# Substitutions in a minibinder against a RimJ/RimL family N-acetyltransferase

The target is a protein N-acetyltransferase of the RimJ/RimL family from Actinomycetes.

Target sequence: MTTLEVSWPRRSDPVVLRPPTPADLDQVLTWRNRPDVTRWLLRTEVDPEAYRATWLASVDDPRDHAVVADLDGVVVGTGTLSVGDGMGQSQGDVWRGVEGSLGYLVDPAYAGRGVATAIAGGLLELAFAELGLHRVTAGCFAANAASWRVMEKVGMRREQHGVQDSWHDELGWVDGYTYGILAAEWRARPER

Starting binder sequence: MIVRNPSLEITERGGLYVLIVTAEIDGRPVEYRFRGRDANAMATVQQARRQKRWLARRAAESAR

Modelled complex:
């Protein structure tokens, strides 16, 4: 695998995606742990110090692309593309470092403006056009329709439906979805 | 193929999950790393568990 330095900032209208600064993360932390934001997250509340440390460390980690979404100078969301191994048999290394795990989170004050779709689309472009990944996945609670609609809008396909496979602190055992997209599917998609 | 000692280790810090599946395969250590943050870690956890189950099945076959 060639370790190429990823070019930042990256435009994905209406936002610009770029690595976080400490000041950006302080802004994110003003809303990241609010209950209305954490409702559909796997890790609900985060320790602010650990959050800052892991996000800032991503700048030097070629396998962990964590960014903020900048809308006209305002940090309105975060995105992640974490590079890991694919599932594979033991022979060879073709499955190493070929799969991305996609995430996005939007400040509720900026919901409904296409921000999540822009984050997801921009990180898929990074995954396939720059990093050469084979496949990207994302998961969500099935009840989080806003999230899986974004996945569908950017061309991902639902691959798994887990029946009552996920514990939700408010709702009990609920369904989960997993979506995926292949590099070949991304390249074959209609432009715009 | 001889598979021994499949294992899954999960770490989490600040919402970042790193799941490491290891085994000894034909006398050599093999490691699979799965990564995810926040909600997308749900898919990551399922992937890691599937890899470990696949290795565990191979280990059971190797023990026969």
């Amino acid at each position: 695998m060639t370790t190429l330095e990823v070019s930042w900032p990256r435009r994905s209208d209406p936002v610009v995606l770029r690595p976080p600064t400490p000041a950006d993360l302080d802004q994110v932390l003003t809303w990241r742990n609010r209950p209305d934001v954490t409702r559909w997250l796997l890790r609900t509340e985060v320790d602010p110090e650990a959050y800052r440390a892991t996000w800032l460390a991503s700048v030097d980690d070629p396998r962990d692309h964590a960014v903020v979404a900048d809308l006209d100078g305002v940090v309105v969301g975060t995105g992640t593309l974490s590079v890991g191994d694919g599932m594979g048999q033991s022979q060879g290394d073709v499955w190493r470092g070929v799969e991305g795990s996609l995430g996005y989170l939007v400040d509720p004050a900026y919901a409904g403006r296409g921000v999540a779709t822009a984050i997801a689309g921009g990180l898929l472009e990074l995954a396939f056009a720059e990093l050469g990944l084979h496949r990207v996945t994302a998961g969500c609670f099935a009840a989080n329709a806003a999230s899986w609609r974004v996945m569908e809008k950017v061309g991902m396909r639902r691959e798994q439906h887990g029946v009552q496979d996920s514990w939700h602190d408010e709702l009990g055992w609920v369904d989960g979805y997993t979506y995926g997209i292949l590099a070949a599917e991304w390249r074959a998609r209609p432009e715009r | 193929m001889i598979v021994r000692n499949p294992s899954l280790e999960i770490t989490e810090r600040g919402g970042l999950y790193v799941l490491i599946v290891t085994a000894e395969i034909d006398g050599r250590p093999v490691e699979y790393r799965f990564r995810g943050r926040d909600a997308n870690a749900m898919a990551t956890v399922q992937q890691a568990r599937r890899q470990k189950r696949w290795l565990a099945r191979r280990a059971a076959e190797s023990a026969r």

All structures and binding changes described here are computational predictions, not experimental observations.

## I25→T and Q46→L

With I25→T and Q46→L in the starting binder, the modelled interface deteriorates sharply. Originally, I25 in binder strand 2 rests against target S90, while Q46 in the binder helix only grazes target Q160 and D165. The mutant cannot be placed reliably on the target, so no new contacts explain the loss, and neither substitution can be singled out. The starting design remains the running best.

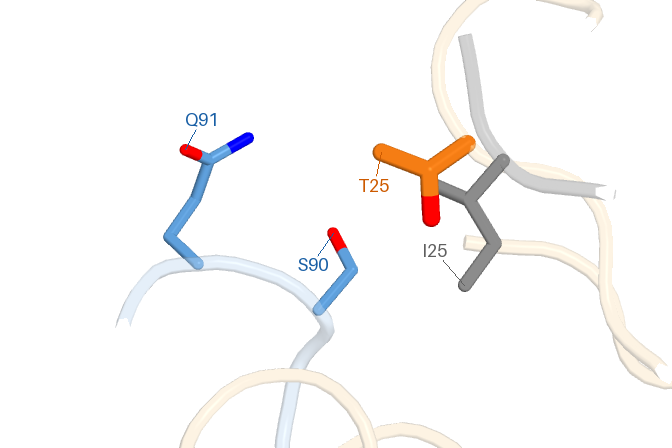
I25→T near target S90 and Q91, with the mutant laid onto the earlier pose; the old side chain is gray, the new one orange and target residues blue. Throughout, dashed lines are the polar contacts of just the one model drawn; the description keeps to bonds found in a majority of the models.

## E31→W

E31→W, in binder strand 3, is expected to help. The backbone of E31 hydrogen-bonds to target R96, whereas the tryptophan makes no lasting contact, so local interactions do not explain the gain. Elsewhere, hydrogen bonds form from the binder's R35 backbone to target S82 and from binder D38 to target Y51, while binder Y32 loses its bond to target G88. This mutant becomes the running best.

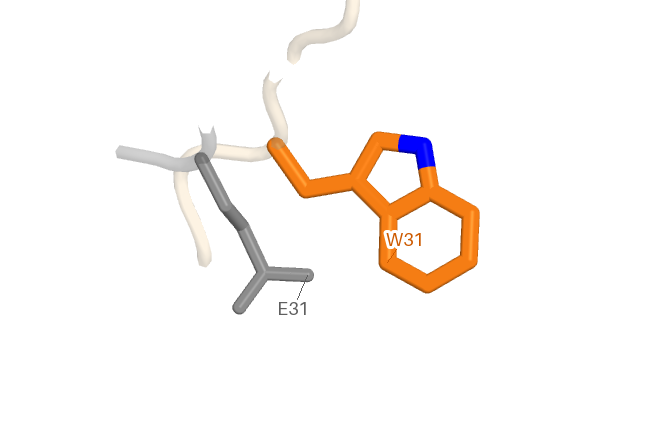
E31→W, with no target residue close enough to be drawn.

## Y32→H and A41→P

Together, Y32→H in binder strand 3 and A41→P in the helix are predicted to be harmful. The histidine keeps the tyrosine's contact with target W95, touches target M87 and G88, and hydrogen-bonds to the target's G86 backbone. Proline, like alanine, lies against target L42. However, it lacks an amide hydrogen and restricts the backbone, which may disturb the start of the helix; nearby, binder D38 loses its bond to target Y51. Neither substitution is isolated here, and neither is kept.

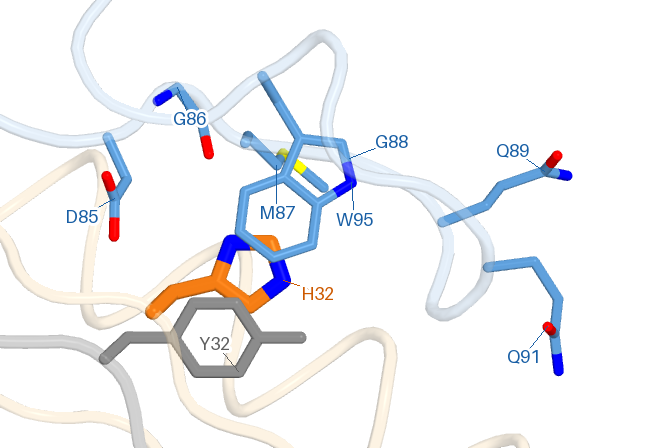
Y32→H among target D85, G86, M87, G88 and W95.

## Q47→N and R49→N

The binder helix substitutions Q47→N and R49→N are predicted to be harmless, with no clear benefit. Q47 hydrogen-bonds to target E99 and T137, and the shorter asparagine retains only the T137 bond. Binder position 49 has no consistent target partner with either side chain. The bond to target E99 thus appears dispensable, or is offset by a new one from binder Q46 to target T178. The running best is unchanged.

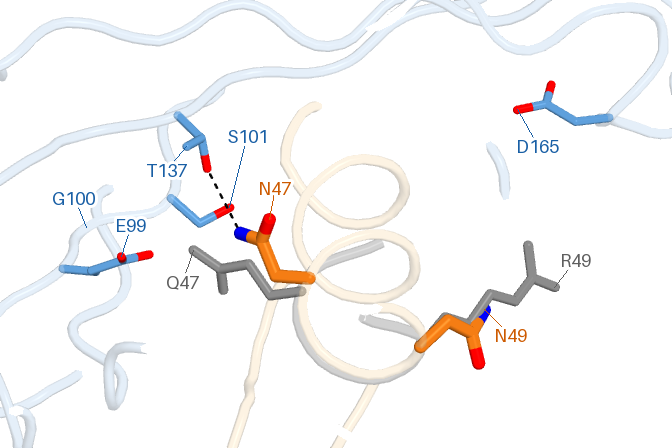
Q47→N and R49→N, shown with target E99, S101, T137 and D165.

## N40→S

N40→S, near the start of the binder helix, leaves predicted binding about the same. The asparagine hydrogen-bonds to target T80, S82 and the S101 backbone. Serine keeps the bond to target T80, its own backbone bond to target S101, and the fit against target S101 and L102. A small, neutral hydroxyl group seems sufficient here, but the mutant does not replace the running best.

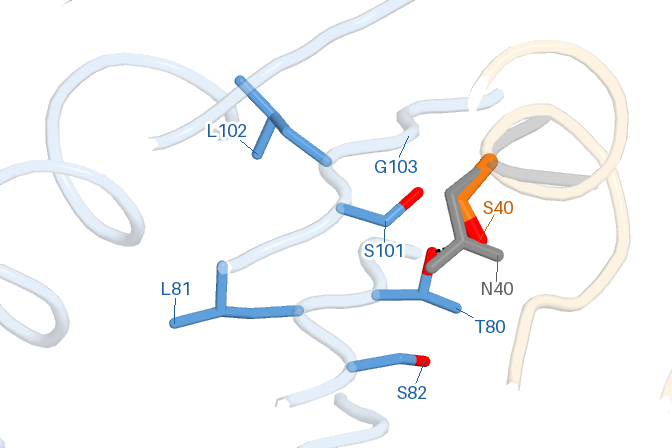
N40→S beside target T80, S82, S101 and L102.

## N40→D

At the same binder position, N40→D is expected to hurt. Aspartate preserves the hydrogen bonds to target T80 and S82 but, lacking the amide's donor group, loses the one to the target's S101 backbone. Serine gives up that bond without penalty, so charge is the likelier cause: a carboxylate is costly to withdraw from water, and it gains no salt bridge here. The running best retains N40.

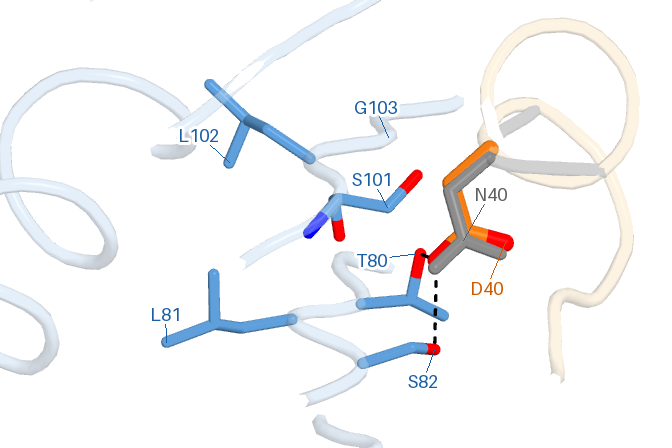
N40→D beside target T80, S82, S101 and L102.

## N40→S and M42→Y

The modelled interface improves when N40→S is paired with M42→Y in the binder helix. The methionine contacts target L42, C140 and F141. Tyrosine keeps these partners, extends to target G139, S166 and G176, and hydrogen-bonds to S166. The serine makes the same contacts as it does alone, where it is neutral, so the gain probably comes from the tyrosine. Its ring appears to cover more of this largely nonpolar patch while offering a hydroxyl to the polar edge. Both substitutions enter the running best, alongside W31.

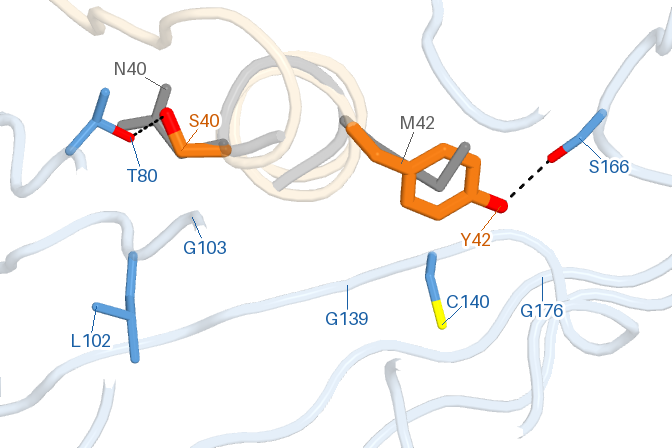
M42→Y and N40→S with target T80, L102, G139, C140, S166 and G176.

## Y32→H and S40→N

Combining Y32→H with the reversion S40→N makes little predicted difference. In binder strand 3, histidine stays against target W95 and trades the tyrosine's hydrogen bond to the target's G88 backbone for one to target D85. Neighbouring binder R33 loses its backbone bonds to that aspartate. In the helix, asparagine recovers its bonds to target S82 and the S101 backbone. The tolerance of histidine here suggests that proline caused the earlier loss, although the backgrounds differ. The running best keeps Y32 and S40.

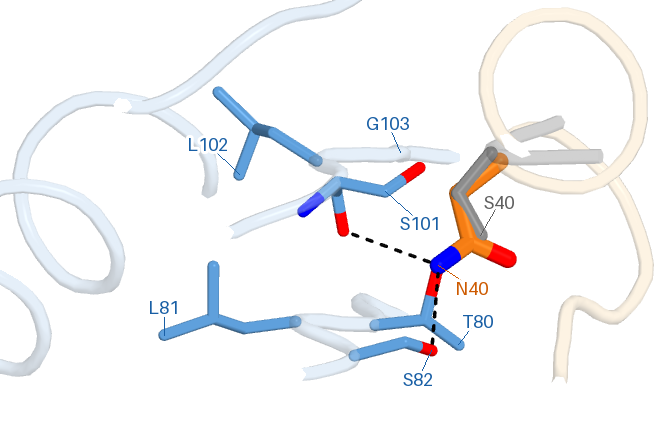
S40→N next to target T80, S82, S101 and L102.

## Y32→L and A41→L

The mutant carrying Y32→L and A41→L is expected to bind less well. Leucine at binder position 32 touches target D85 and W95 but cannot reproduce the tyrosine's hydrogen bond to the target's G88 backbone. At binder position 41, where alanine only brushes target L42, leucine reaches both L42 and R43. Binder E12 meanwhile loses its salt bridge to target R43, possibly because of the added bulk. Either substitution could be responsible, and both are dropped.

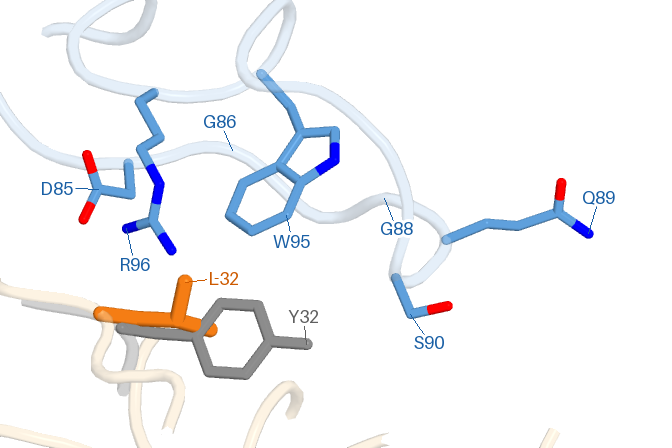
Y32→L near target D85, G88, W95 and R96.

## A41→M and A43→H

A41→M and A43→H, both in the binder helix, are predicted to be very harmful as a pair. Methionine makes fuller contact with target L42 than alanine does. Binder A43 sits against target A138, and histidine spreads across target T137, A138 and G139, hydrogen-bonding to T137. Other contacts disappear, including binder Y17 with target L42 and binder I25 with target S90. Larger side chains may keep the helix from seating properly, though their separate effects are unknown. The running best keeps both alanines.

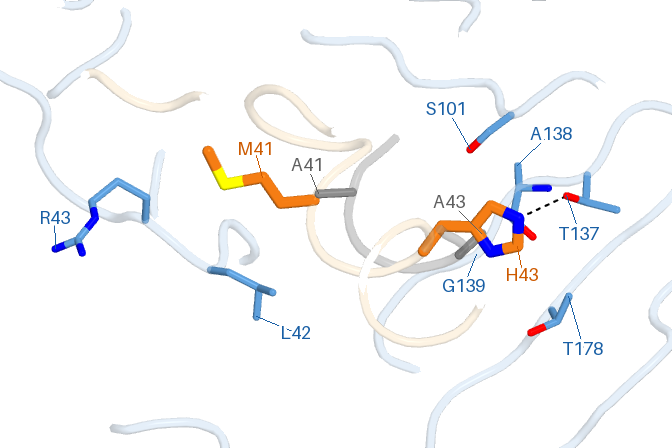
A43→H and A41→M with target L42, R43, T137, A138 and G139.

## G14→D, S40→N and Q51→V

With G14→D, S40→N and Q51→V, the modelled interface deteriorates. G14, in a binder loop, only skims the target; aspartate adds a salt bridge to target R43, a hydrogen bond to the target's D47 backbone, and contact with target V46 and A50. Asparagine regains its earlier bonds, while valine largely gives up the contact between Q51 in the binder helix and target M87. Binder Y32 and R33 also lose bonds to the target backbone at G88 and D85.

Since serine and asparagine otherwise appear interchangeable at binder position 40, the likelier causes are the loss of glycine's flexibility or the short, branched valine, which suits helices poorly. None of these substitutions is kept.

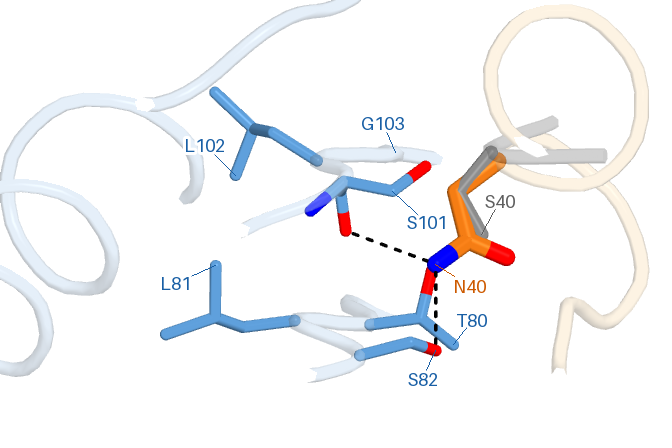
S40→N with target T80, S82, S101, L102 and G103.

## V18→R, W31→E and R35→Q

The combination of V18→R, W31→E and R35→Q is predicted to be helpful. V18, in binder strand 2, has no stable target partner, but arginine reaches target D61 and takes over the salt bridge previously made by R35 in binder strand 3. Glutamine at position 35 leaves the arginine's contacts with target D64 and S82, instead lying against target R63 and hydrogen-bonding to its backbone and to target D61. Binder position 31 keeps its backbone bond to target R96 with either side chain.

Target D61 now has both a charged and a neutral partner, and a positive charge is removed from near target R63. This is a plausible source of the gain, although no substitution is isolated. The mutant becomes the running best.

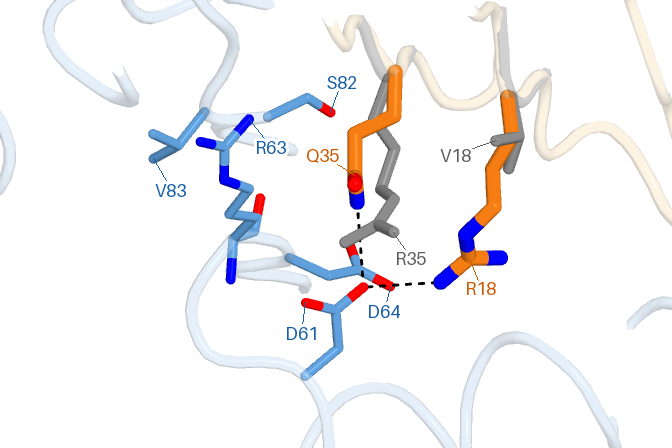
R35→Q and V18→R near target D61, R63, D64 and S82.

## R18→H and R50→K

R18→H with R50→K is expected neither to help nor to hurt. Histidine, shorter and mostly uncharged, loses the salt bridge to target D61. In the binder helix, lysine loses the arginine's hydrogen bond to target Q160 and makes only marginal contact with target M87. Neither lost interaction seems essential, which cautions against crediting the preceding gain to binder R18 alone. The running best retains both arginines.

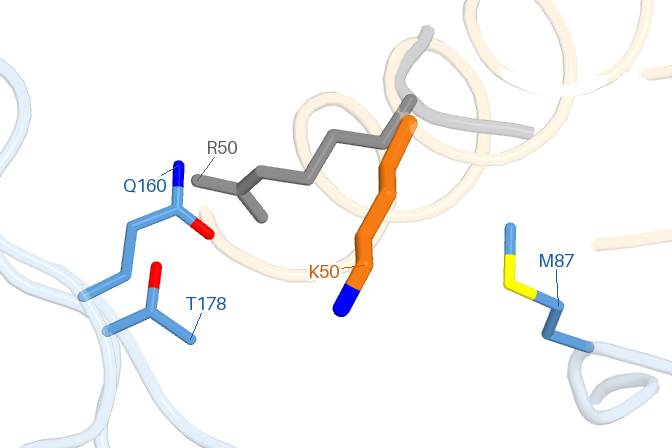
R50→K with target M87, Q160 and T178.

## T44→A

T44→A, in the binder helix, is predicted to be harmless. Threonine hydrogen-bonds to target S101, which alanine scarcely reaches. The bond may be worth little more than the bonds to water that it replaces, or a new contact between binder A43 and target T137 may compensate. T44 stays in the running best.

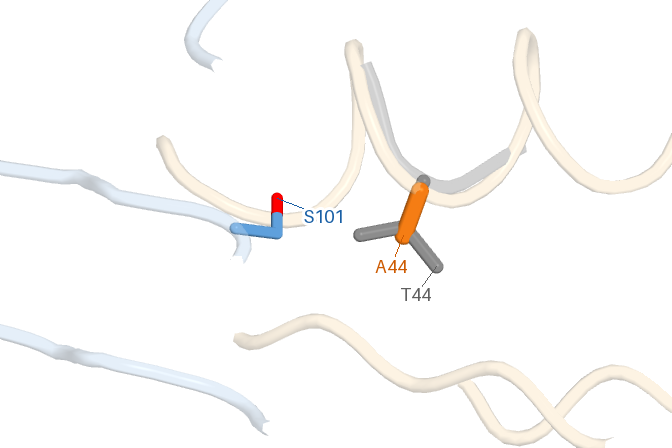
T44→A beside target S101.

## R37→M

R37→M, in binder strand 3, is expected to hurt severely. The arginine forms a salt bridge with target D64, hydrogen-bonds to target T54 and its backbone, and lies against target W55, A66 and T80. Methionine retains only contact with T80. The binder shifts, and its Y17 and Q35 lose hydrogen bonds to target R43 and D61. A long nonpolar chain apparently cannot replace the charged, hydrogen-donating tip of arginine, and the substitution is not kept.

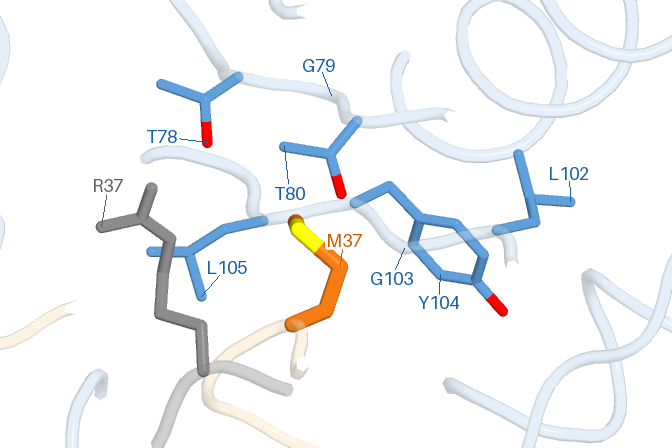
R37→M near target T78, T80, L102 and Y104, with the old binder laid onto the new pose.

## The overall best design

The best design combines V18→R, R35→Q, N40→S and M42→Y, with binder position 31 back at its original glutamate. It is predicted to bind far better than the starting design, and its interface is modelled with confidence.

Final binder sequence: MIVRNPSLEITERGGLYRLIVTAEIDGRPVEYRFQGRDASAYATVQQARRQKRWLARRAAESAR

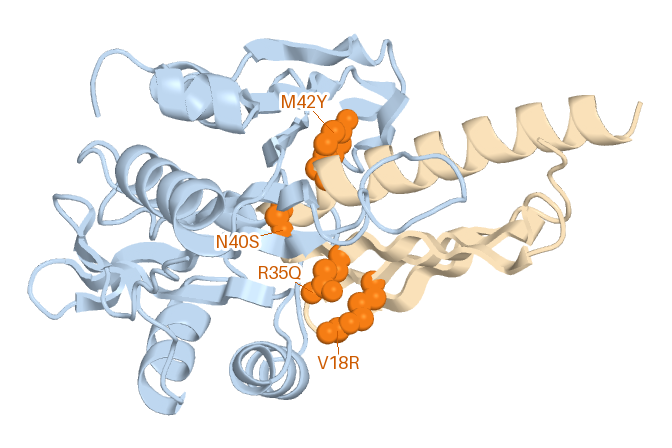
The final complex, with the target pale blue, the binder pale orange and side chains that differ from the start as orange spheres.

## What the predictions favor for this target

The clearest preferences are for arginine at binder position 37, facing target D64 and T54, and tyrosine at 42, spanning target L42, C140, F141 and S166. Binder position 40 suits a neutral hydrogen-bonding residue, serine or asparagine, next to target T80 and S101.

Around these anchors, the predictions favor binder Q35 with arginine or histidine at 18, near target D61. Tyrosine or histidine at binder position 32 can both meet target W95 and form a hydrogen bond, and in the best design the binder's R33 backbone pairs with target D85. Binder positions 44, 47, 49 and 50 tolerate the replacements tried.

In the binder, the predictions argue against a nonpolar residue at 37 and a negative charge at 40. Combined substitutions suggest, less firmly, keeping A41 and A43 small, avoiding proline at 41, and preserving G14, I25, Q46 and Q51. Added local contacts are not enough in themselves, since several mutants that gain them lose established contacts elsewhere and are predicted to bind less well.